# Reading nanobody mutations against eIF3 subunit K

The target is the PCI domain of subunit K of eukaryotic translation initiation factor 3 (eIF3) from *Arabidopsis thaliana*.

Target sequence: YSLEVNLCLLRLYQFEPERMNTHIVARILVKALMAMPTPDFSLCLFLIPERVQMEEQFKSLIVLSHYLETGRFQQFWDEAAKNRHILEAVPGFEQAIQAYASHLLSLSYQKVPRSVLAEAVNMDGASLDKFIEQQVTNSGWIVEKEGGSIVLPQNEFNH

The binder is a 123-residue nanobody, starting from this sequence: EVQLLESGGGEVQPGGSLRLSCAASGFTISKGIMSWYRQAPGKQREWVSTILSDRGILYAESVKGRFTISRDNAKNTLYLQMSSLRAEDTAVYYCATLLLLRRYGEWSLYDYWGQGTLVTVKP

A model of the two together, with the target as the first chain:
Amino acid sequence: YSLEVNLCLLRLYQFEPERMNTHIVARILVKALMAMPTPDFSLCLFLIPERVQMEEQFKSLIVLSHYLETGRFQQFWDEAAKNRHILEAVPGFEQAIQAYASHLLSLSYQKVPRSVLAEAVNMDGASLDKFIEQQVTNSGWIVEKEGGSIVLPQNEFNH
Amino acid sequence: EVQLLESGGGEVQPGGSLRLSCAASGFTISKGIMSWYRQAPGKQREWVSTILSDRGILYAESVKGRFTISRDNAKNTLYLQMSSLRAEDTAVYYCATLLLLRRYGEWSLYDYWGQGTLVTVKP
Repeated sequence: YSLEVNLCLLRLYQFEPERMNTHIVARILVKALMAMPTPDFSLCLFLIPERVQMEEQFKSLIVLSHYLETGRFQQFWDEAAKNRHILEAVPGFEQAIQAYASHLLSLSYQKVPRSVLAEAVNMDGASLDKFIEQQVTNSGWIVEKEGGSIVLPQNEFNH
Repeated sequence: EVQLLESGGGEVQPGGSLRLSCAASGFTISKGIMSWYRQAPGKQREWVSTILSDRGILYAESVKGRFTISRDNAKNTLYLQMSSLRAEDTAVYYCATLLLLRRYGEWSLYDYWGQGTLVTVKP
């Protein structure tokens, strides 16, 4: 993944539009969503013609970017489910968004309720338990004995 | 103010060589994505070459092995060394940059172009 290579390709399409492939443009934008919190998505949009942005698939990707930027994860996952074909074409999309959601929670919380985490990562039940266990092992998360809240590692933003 | 000023264009015989220069001001070229484009009369502008901020280099297939892009950070200048020139290389050559700048905590992308320099390869 290279933002600069993708920006070069998008500018090339402005001058050589016969070479444009909207499937490639969609993949560039999906990969840019996976780079959150970096501004990759909005930077790529500067180089995409307004008429292309008005196509339904690209409108949907723009809506997804707004939900991620505002932390509206329930709305994000509901909209993502409507666009599985586009998003499934890029491996690791769900995992990247779940990592971003976990990152945002760590900026706001020392303790996060299980239900808030479940909504942010779009998991429940055994799947959520497995995800939490991985974060306990790999990221220093701690599960409280009473209430089941998740204690996030202290960092410069939640300290 | 960002400015890009191309020079080094002129007339050359087939098989000849020219070196184009693009003097940049108002930004540091090592922080930009620097490109050469060209436009022949009656044709659309086409991409020629790019040098990335990390020194990655890309060429259009039509110029690979004949053209070399480089930059001199001390002189803030982009170059295009052209060799084995052909009649189809006749065009106005443009220097261009994409700059990612942070302003008021937000990133923006700026697209700047020079006015061009004419290269004529005599038939």

Numbering runs sequentially along each chain, without an antibody scheme. All structures and binding effects here are computed predictions, not experimental measurements.

The site is mostly helical. Target residues L7, C8, L12, F15, P39, L43, F46 and L47 offer nonpolar surface, while R11 brings a positive charge and E4, E16 and E18 bring negative ones. The nanobody meets it with its framework and its three binding loops, CDR1 to CDR3.

Each design is made from, and compared with, the best one so far, called the parent.

## L98V

Which way does L98V move binding to the target?

Prediction: Sharply downward.

In the parent, L98 of CDR3 rests against target L7, R11 and L47. With valine, no reliable complex is modelled. Valine is shorter and branches nearer the backbone, so it probably cannot fill the same space.

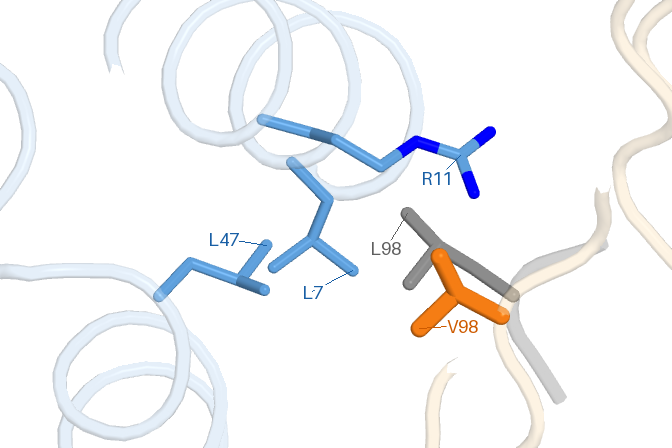
L98V overlaid on the parent's pose near target L7, R11 and L47, with the old side chain gray, the new one orange and target residues blue. Here and below, any dashes link polar atoms that lie close in one sampled model; the text counts only contacts that most of the models share.

## L98M/R102K

What is the verdict on L98M/R102K?

Prediction: Favorable; binding goes up.

Binder M98 keeps target L7 and R11 and trades L47 for C8, suggesting that a flexible nonpolar chain fits here. Position 102, also in CDR3, has no lasting target contact as arginine or lysine. Neither mutation can be credited alone, and both pass into the new parent.

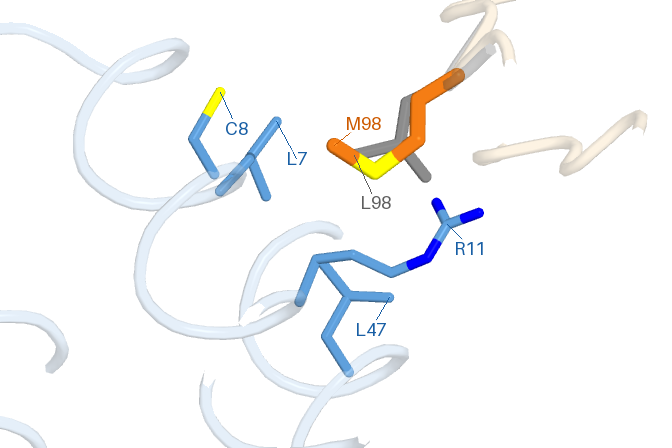
L98M beside target L7, C8, R11 and L47.

## M98Y

If we introduce M98Y, should the binder improve?

Prediction: No, expect a steep decline.

Methionine nestles among target L7, C8 and R11, whereas the tyrosine design cannot be placed with confidence. A rigid ring is probably too bulky. Together with valine, this suggests a narrow size range at position 98.

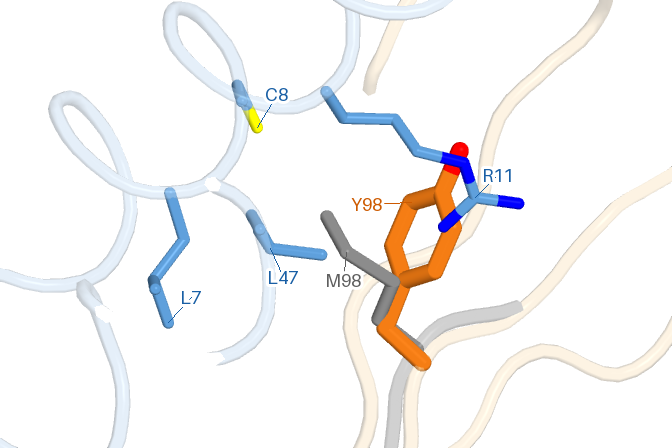
M98Y overlaid on the parent's pose, with target L7, C8, R11 and L47.

## S108R

Does S108R enhance binding?

Prediction: No, binding is essentially unaltered.

S108 in CDR3 only grazes target L43 and F46, and arginine only grazes L43. There seems to be little interaction to lose, and the added charge finds no partner. The parent keeps serine.

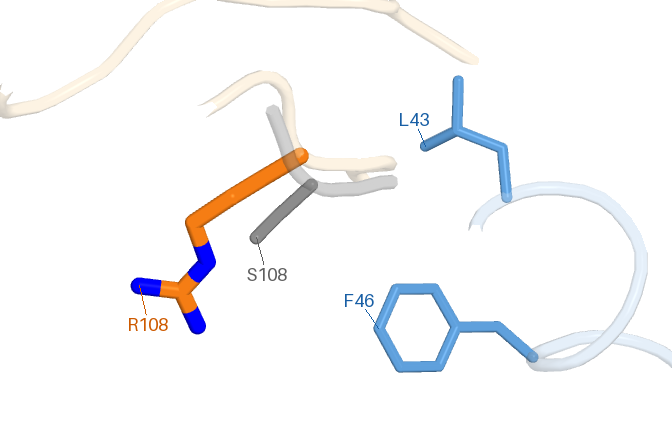
S108R beside target L43 and F46.

## D111Y

In which direction does D111Y shift binding?

Prediction: Binding deteriorates greatly.

D111 in CDR3 forms a salt bridge with target R11. Tyrosine removes the negative charge and adds bulk, and no convincing bound arrangement emerges. Losing the charge pair is the likely cause, though crowding could contribute.

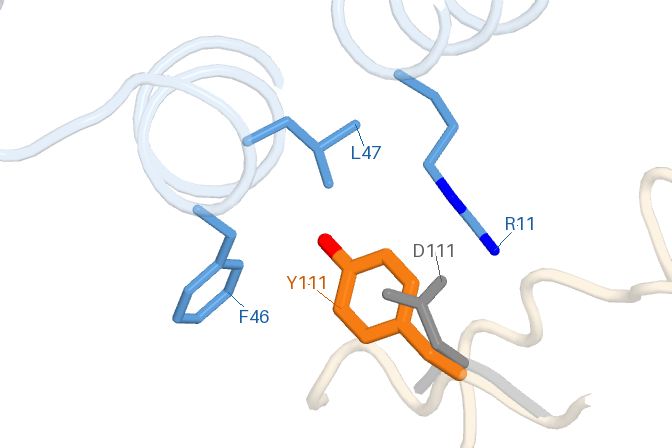
D111Y overlaid on the parent's pose, with target R11, F46 and L47.

## S53L/S108D

How should we judge S53L/S108D?

Prediction: Very unfavorable; binding goes far down.

S53 in CDR2 hydrogen-bonds to target E4 through backbone and side chain, while binder S108 brushes target L43 and F46. The mutant has no dependable pose. Leucine lacks serine's hydroxyl, and aspartate would put a charge near nonpolar surface, so either could be responsible.

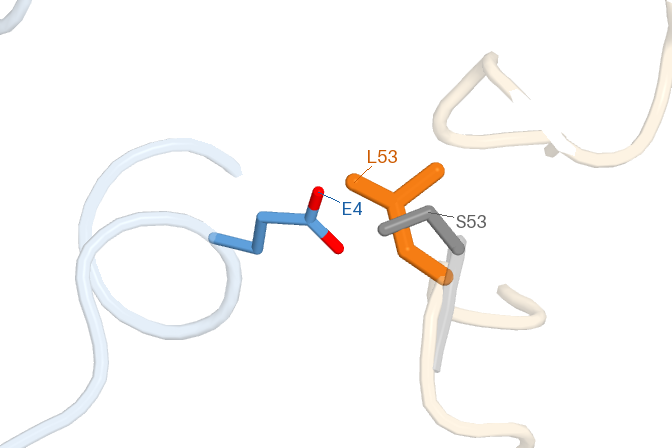
S53L overlaid on the parent's pose, with target E4.

## I33H/L100M

Should we expect a better binder from I33H/L100M?

Prediction: No, expect a large decline.

I33 in CDR1 leans on target E4, and L100 in CDR3 on target L7 and L43. Replacing these branched side chains with a polar ring and a longer, flexible chain leaves the binder's placement uncertain. The fit may suffer at either position or both.

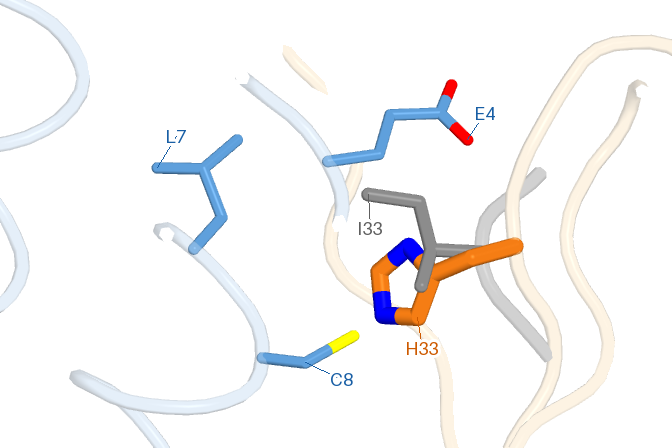
I33H overlaid on the parent's pose, with target E4, L7 and C8.

## W107H/L109F

Does W107H/L109F strengthen binding?

Prediction: No, it reduces binding severely.

In the parent's CDR3, W107 covers target P39 and L109 meets target F46 and L47. The mutant yields no trustworthy complex. Histidine offers proline a smaller ring face, while phenylalanine needs more room than leucine; this design cannot separate those effects.

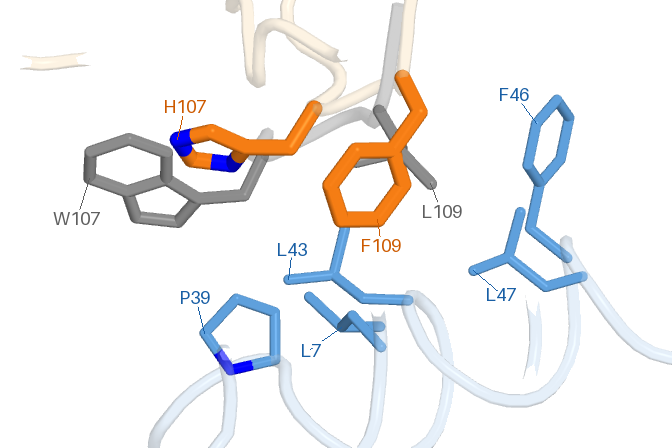
W107H and L109F beside target L7, P39, L43, F46 and L47.

## I33T/W107S

Where does I33T/W107S take binding?

Prediction: A long way down.

Binder I33 lies against target E4, and binder W107 against target P39. Both become smaller and more polar, and no clear binding mode remains. Lost nonpolar surface is a plausible explanation, but each mutation's share is unknown.

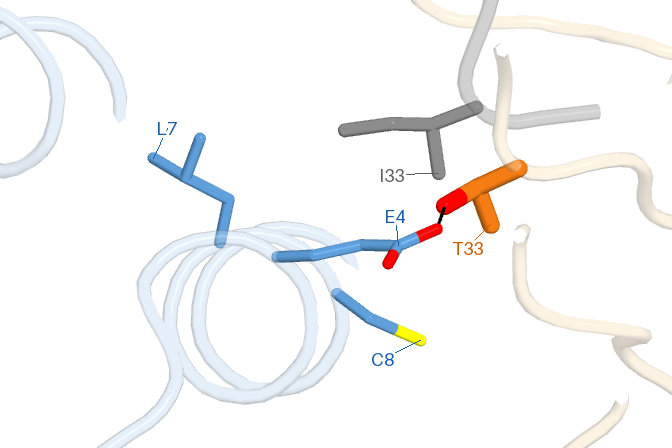
I33T beside target E4, L7 and C8.

## S53D

What verdict does S53D earn?

Prediction: Strongly unfavorable; binding drops.

Binder S53 hydrogen-bonds to target E4, but the aspartate design has no reliable placement. Aspartate swaps a hydrogen-bond donor for a negative charge, which probably repels the glutamate. Here a change at position 53 alone is enough for a large predicted loss.

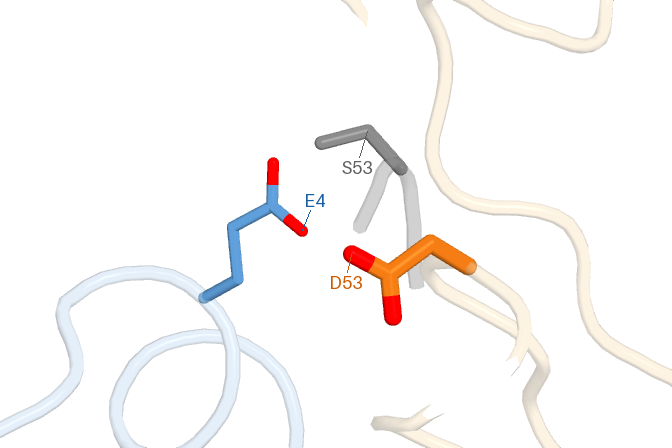
S53D overlaid on the parent's pose, with target E4.

## I33H/W107F

Would I33H/W107F improve the binder?

Prediction: No, expect much weaker binding.

The parent's contacts from I33 to target E4 and from W107 to target P39 give way to an uncertain complex. Keeping an aromatic ring at 107 is not enough in this pairing. However, I33H also appears in an earlier poor design, so we cannot conclude that phenylalanine itself is harmful.

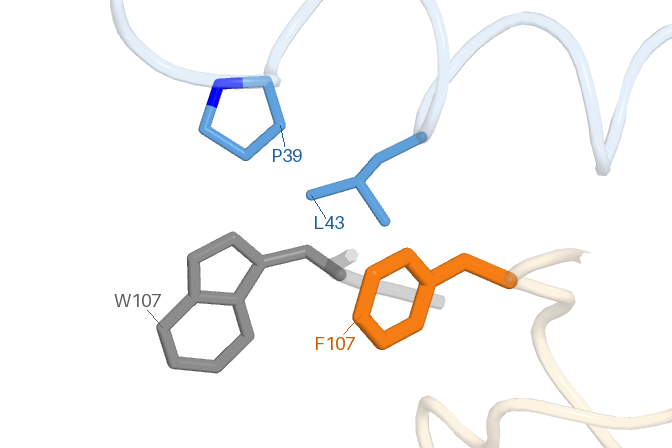
W107F overlaid on the parent's pose, with target P39 and L43.

## L109Y

Is binding enhanced by L109Y?

Prediction: No, it is greatly reduced.

Binder L109 sits against target F46 and L47, and with tyrosine the model finds no convincing fit. A larger ring with a polar tip probably suits this greasy patch poorly. The earlier design containing L109F is consistent with a size limit, though it also changes position 107.

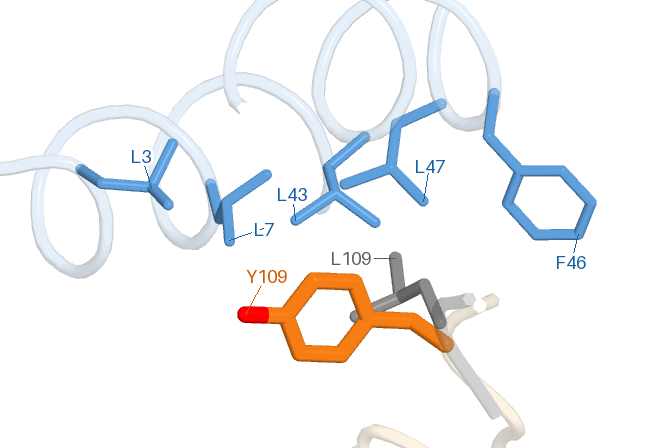
L109Y beside target L3, L7, L43, F46 and L47.

## L52Y

How does binding respond to L52Y?

Prediction: It deteriorates sharply.

L52 in CDR2 presses against target E4, whereas the tyrosine design cannot be positioned reliably. The ring may crowd the glutamate and disturb its hydrogen bonds with neighboring binder S53.

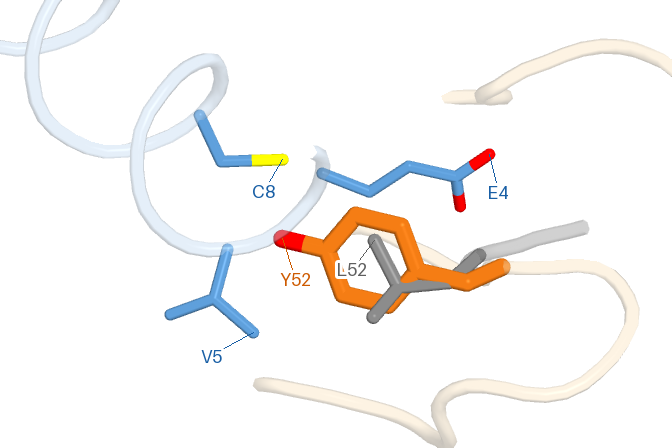
L52Y overlaid on the parent's pose, with target E4, V5 and C8.

## L100I

How does L100I rate for binding?

Prediction: Favorable; binding rises.

Binder position 100 touches target L7 and L43 both before and after, so the contacts do not explain the gain. Isoleucine keeps leucine's size and nonpolar character but branches closer to the backbone, which might refine the fit or steady CDR3. This design becomes the parent.

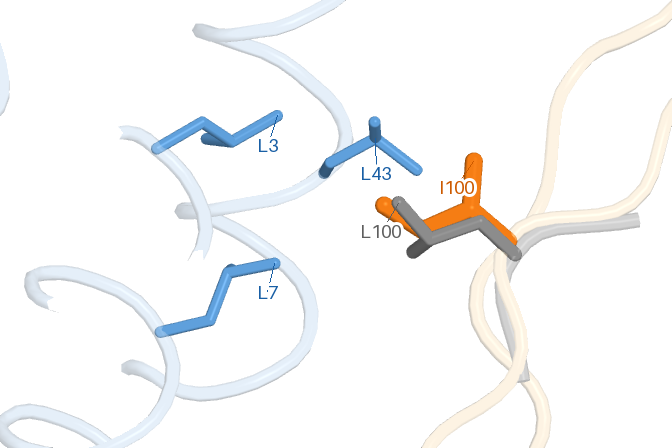
L100I beside target L3, L7 and L43.

## K31R

If we make K31R, should we expect an improvement?

Prediction: No, expect no meaningful change.

Position 31 in CDR1 makes no persistent target contact with either side chain, and the mutation preserves its positive charge. The interface probably notices little difference. Lysine stays.

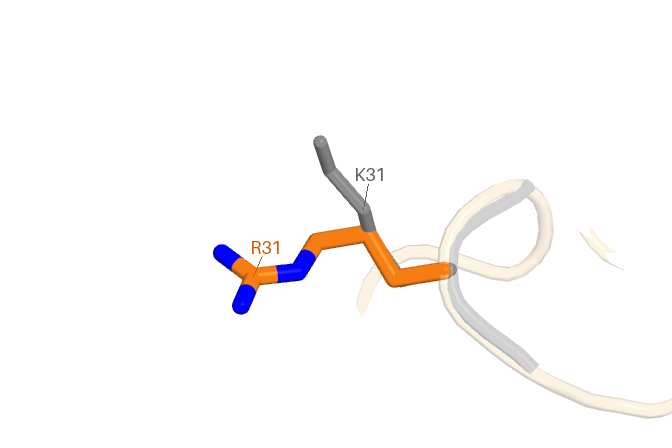
K31R, with no target residue close enough to be drawn.

## R55G/M98L

Does R55G/M98L enhance binding?

Prediction: Yes, it enhances binding.

Binder position 98 returns to leucine, keeping target L7 and R11 and exchanging C8 for L47. Position 55 in CDR2 has no stable target contact before or after, though glycine could let the loop turn more comfortably.

Both mutations carry forward. Since swaps between leucine and methionine accompany a predicted gain in each direction, always alongside another mutation, we cannot say which residue is better at 98.

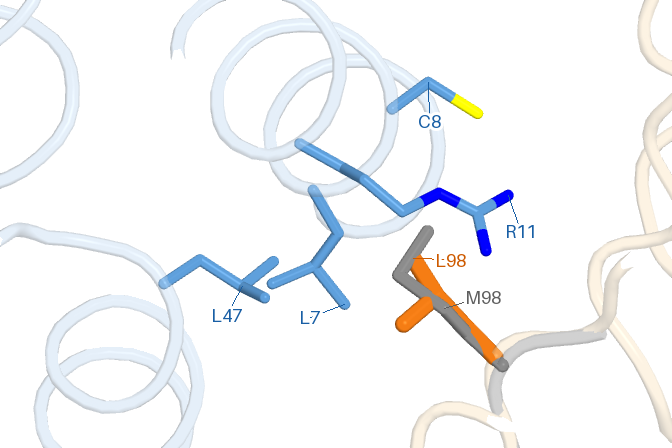
M98L beside target L7, C8, R11 and L47.

## A96Y

Which way does binding move with A96Y?

Prediction: Steeply downward.

A96, at the base of CDR3, only skims target R11. Tyrosine lies against that arginine and hydrogen-bonds to it, and binder L109 picks up target L43. Yet binder L98 loses target L7 and R11, and framework Y37 loses target F15.

The large ring seems to gain its contacts by displacing more valuable ones, so a new hydrogen bond needs weighing against the whole interface. Alanine stays.

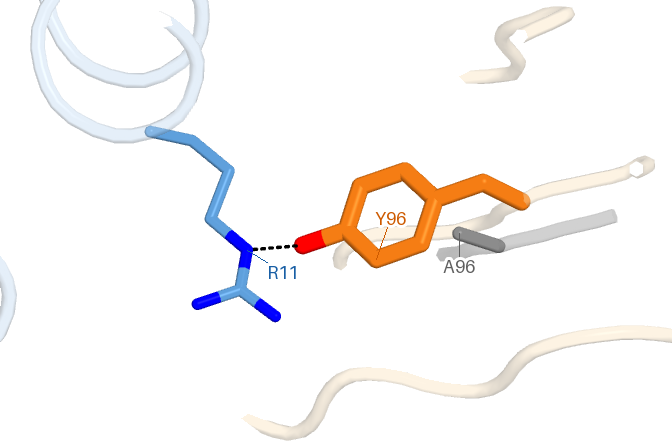
A96Y beside target R11.

## The resulting design: R55G/L100I/R102K

The best design overall comes from the R55G/M98L step. With leucine restored at 98, it differs from the start by R55G/L100I/R102K. It is predicted to bind far better than the start, and its interface is modelled with confidence.

Final sequence: EVQLLESGGGEVQPGGSLRLSCAASGFTISKGIMSWYRQAPGKQREWVSTILSDGGILYAESVKGRFTISRDNAKNTLYLQMSSLRAEDTAVYYCATLLILKRYGEWSLYDYWGQGTLVTVKP

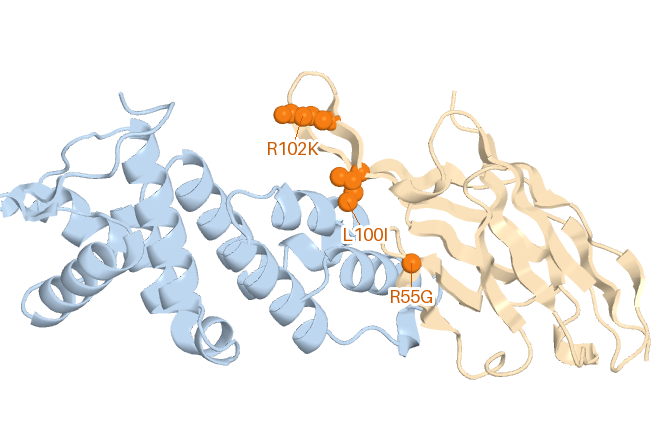
The whole final complex, with the target pale blue, the binder pale orange and the changes R55G/L100I/R102K as orange spheres.

## What this target wants from a binder

The predictions favor medium-sized nonpolar side chains in CDR3 against target L7, L43, F46 and L47: leucine or methionine at 98, isoleucine over leucine at 100, and leucine at 109. They also favor complementary partners for the target's charges. Binder D111 and S35 engage target R11, while binder S53 hydrogen-bonds to target E4, with binder I33 and L52 nestled alongside.

Binder W107 covers target P39. Keeping it and I33 is the cautious choice, although neither is mutated alone. The framework contacts persist but are untested: binder Y37, R45 and W113 meet target F15, binder W47 meets target L12 and E16, and binder Q44 hydrogen-bonds to target E18.

The predictions argue against tyrosine at binder positions 52, 96, 98, 109 and 111, valine at 98, and an acidic residue at 53. They tolerate the changes tried at 31, 55, 102 and 108, where target contact is light or absent. Overall, they favor keeping the polar partnerships intact and refining the nonpolar fit without adding bulk.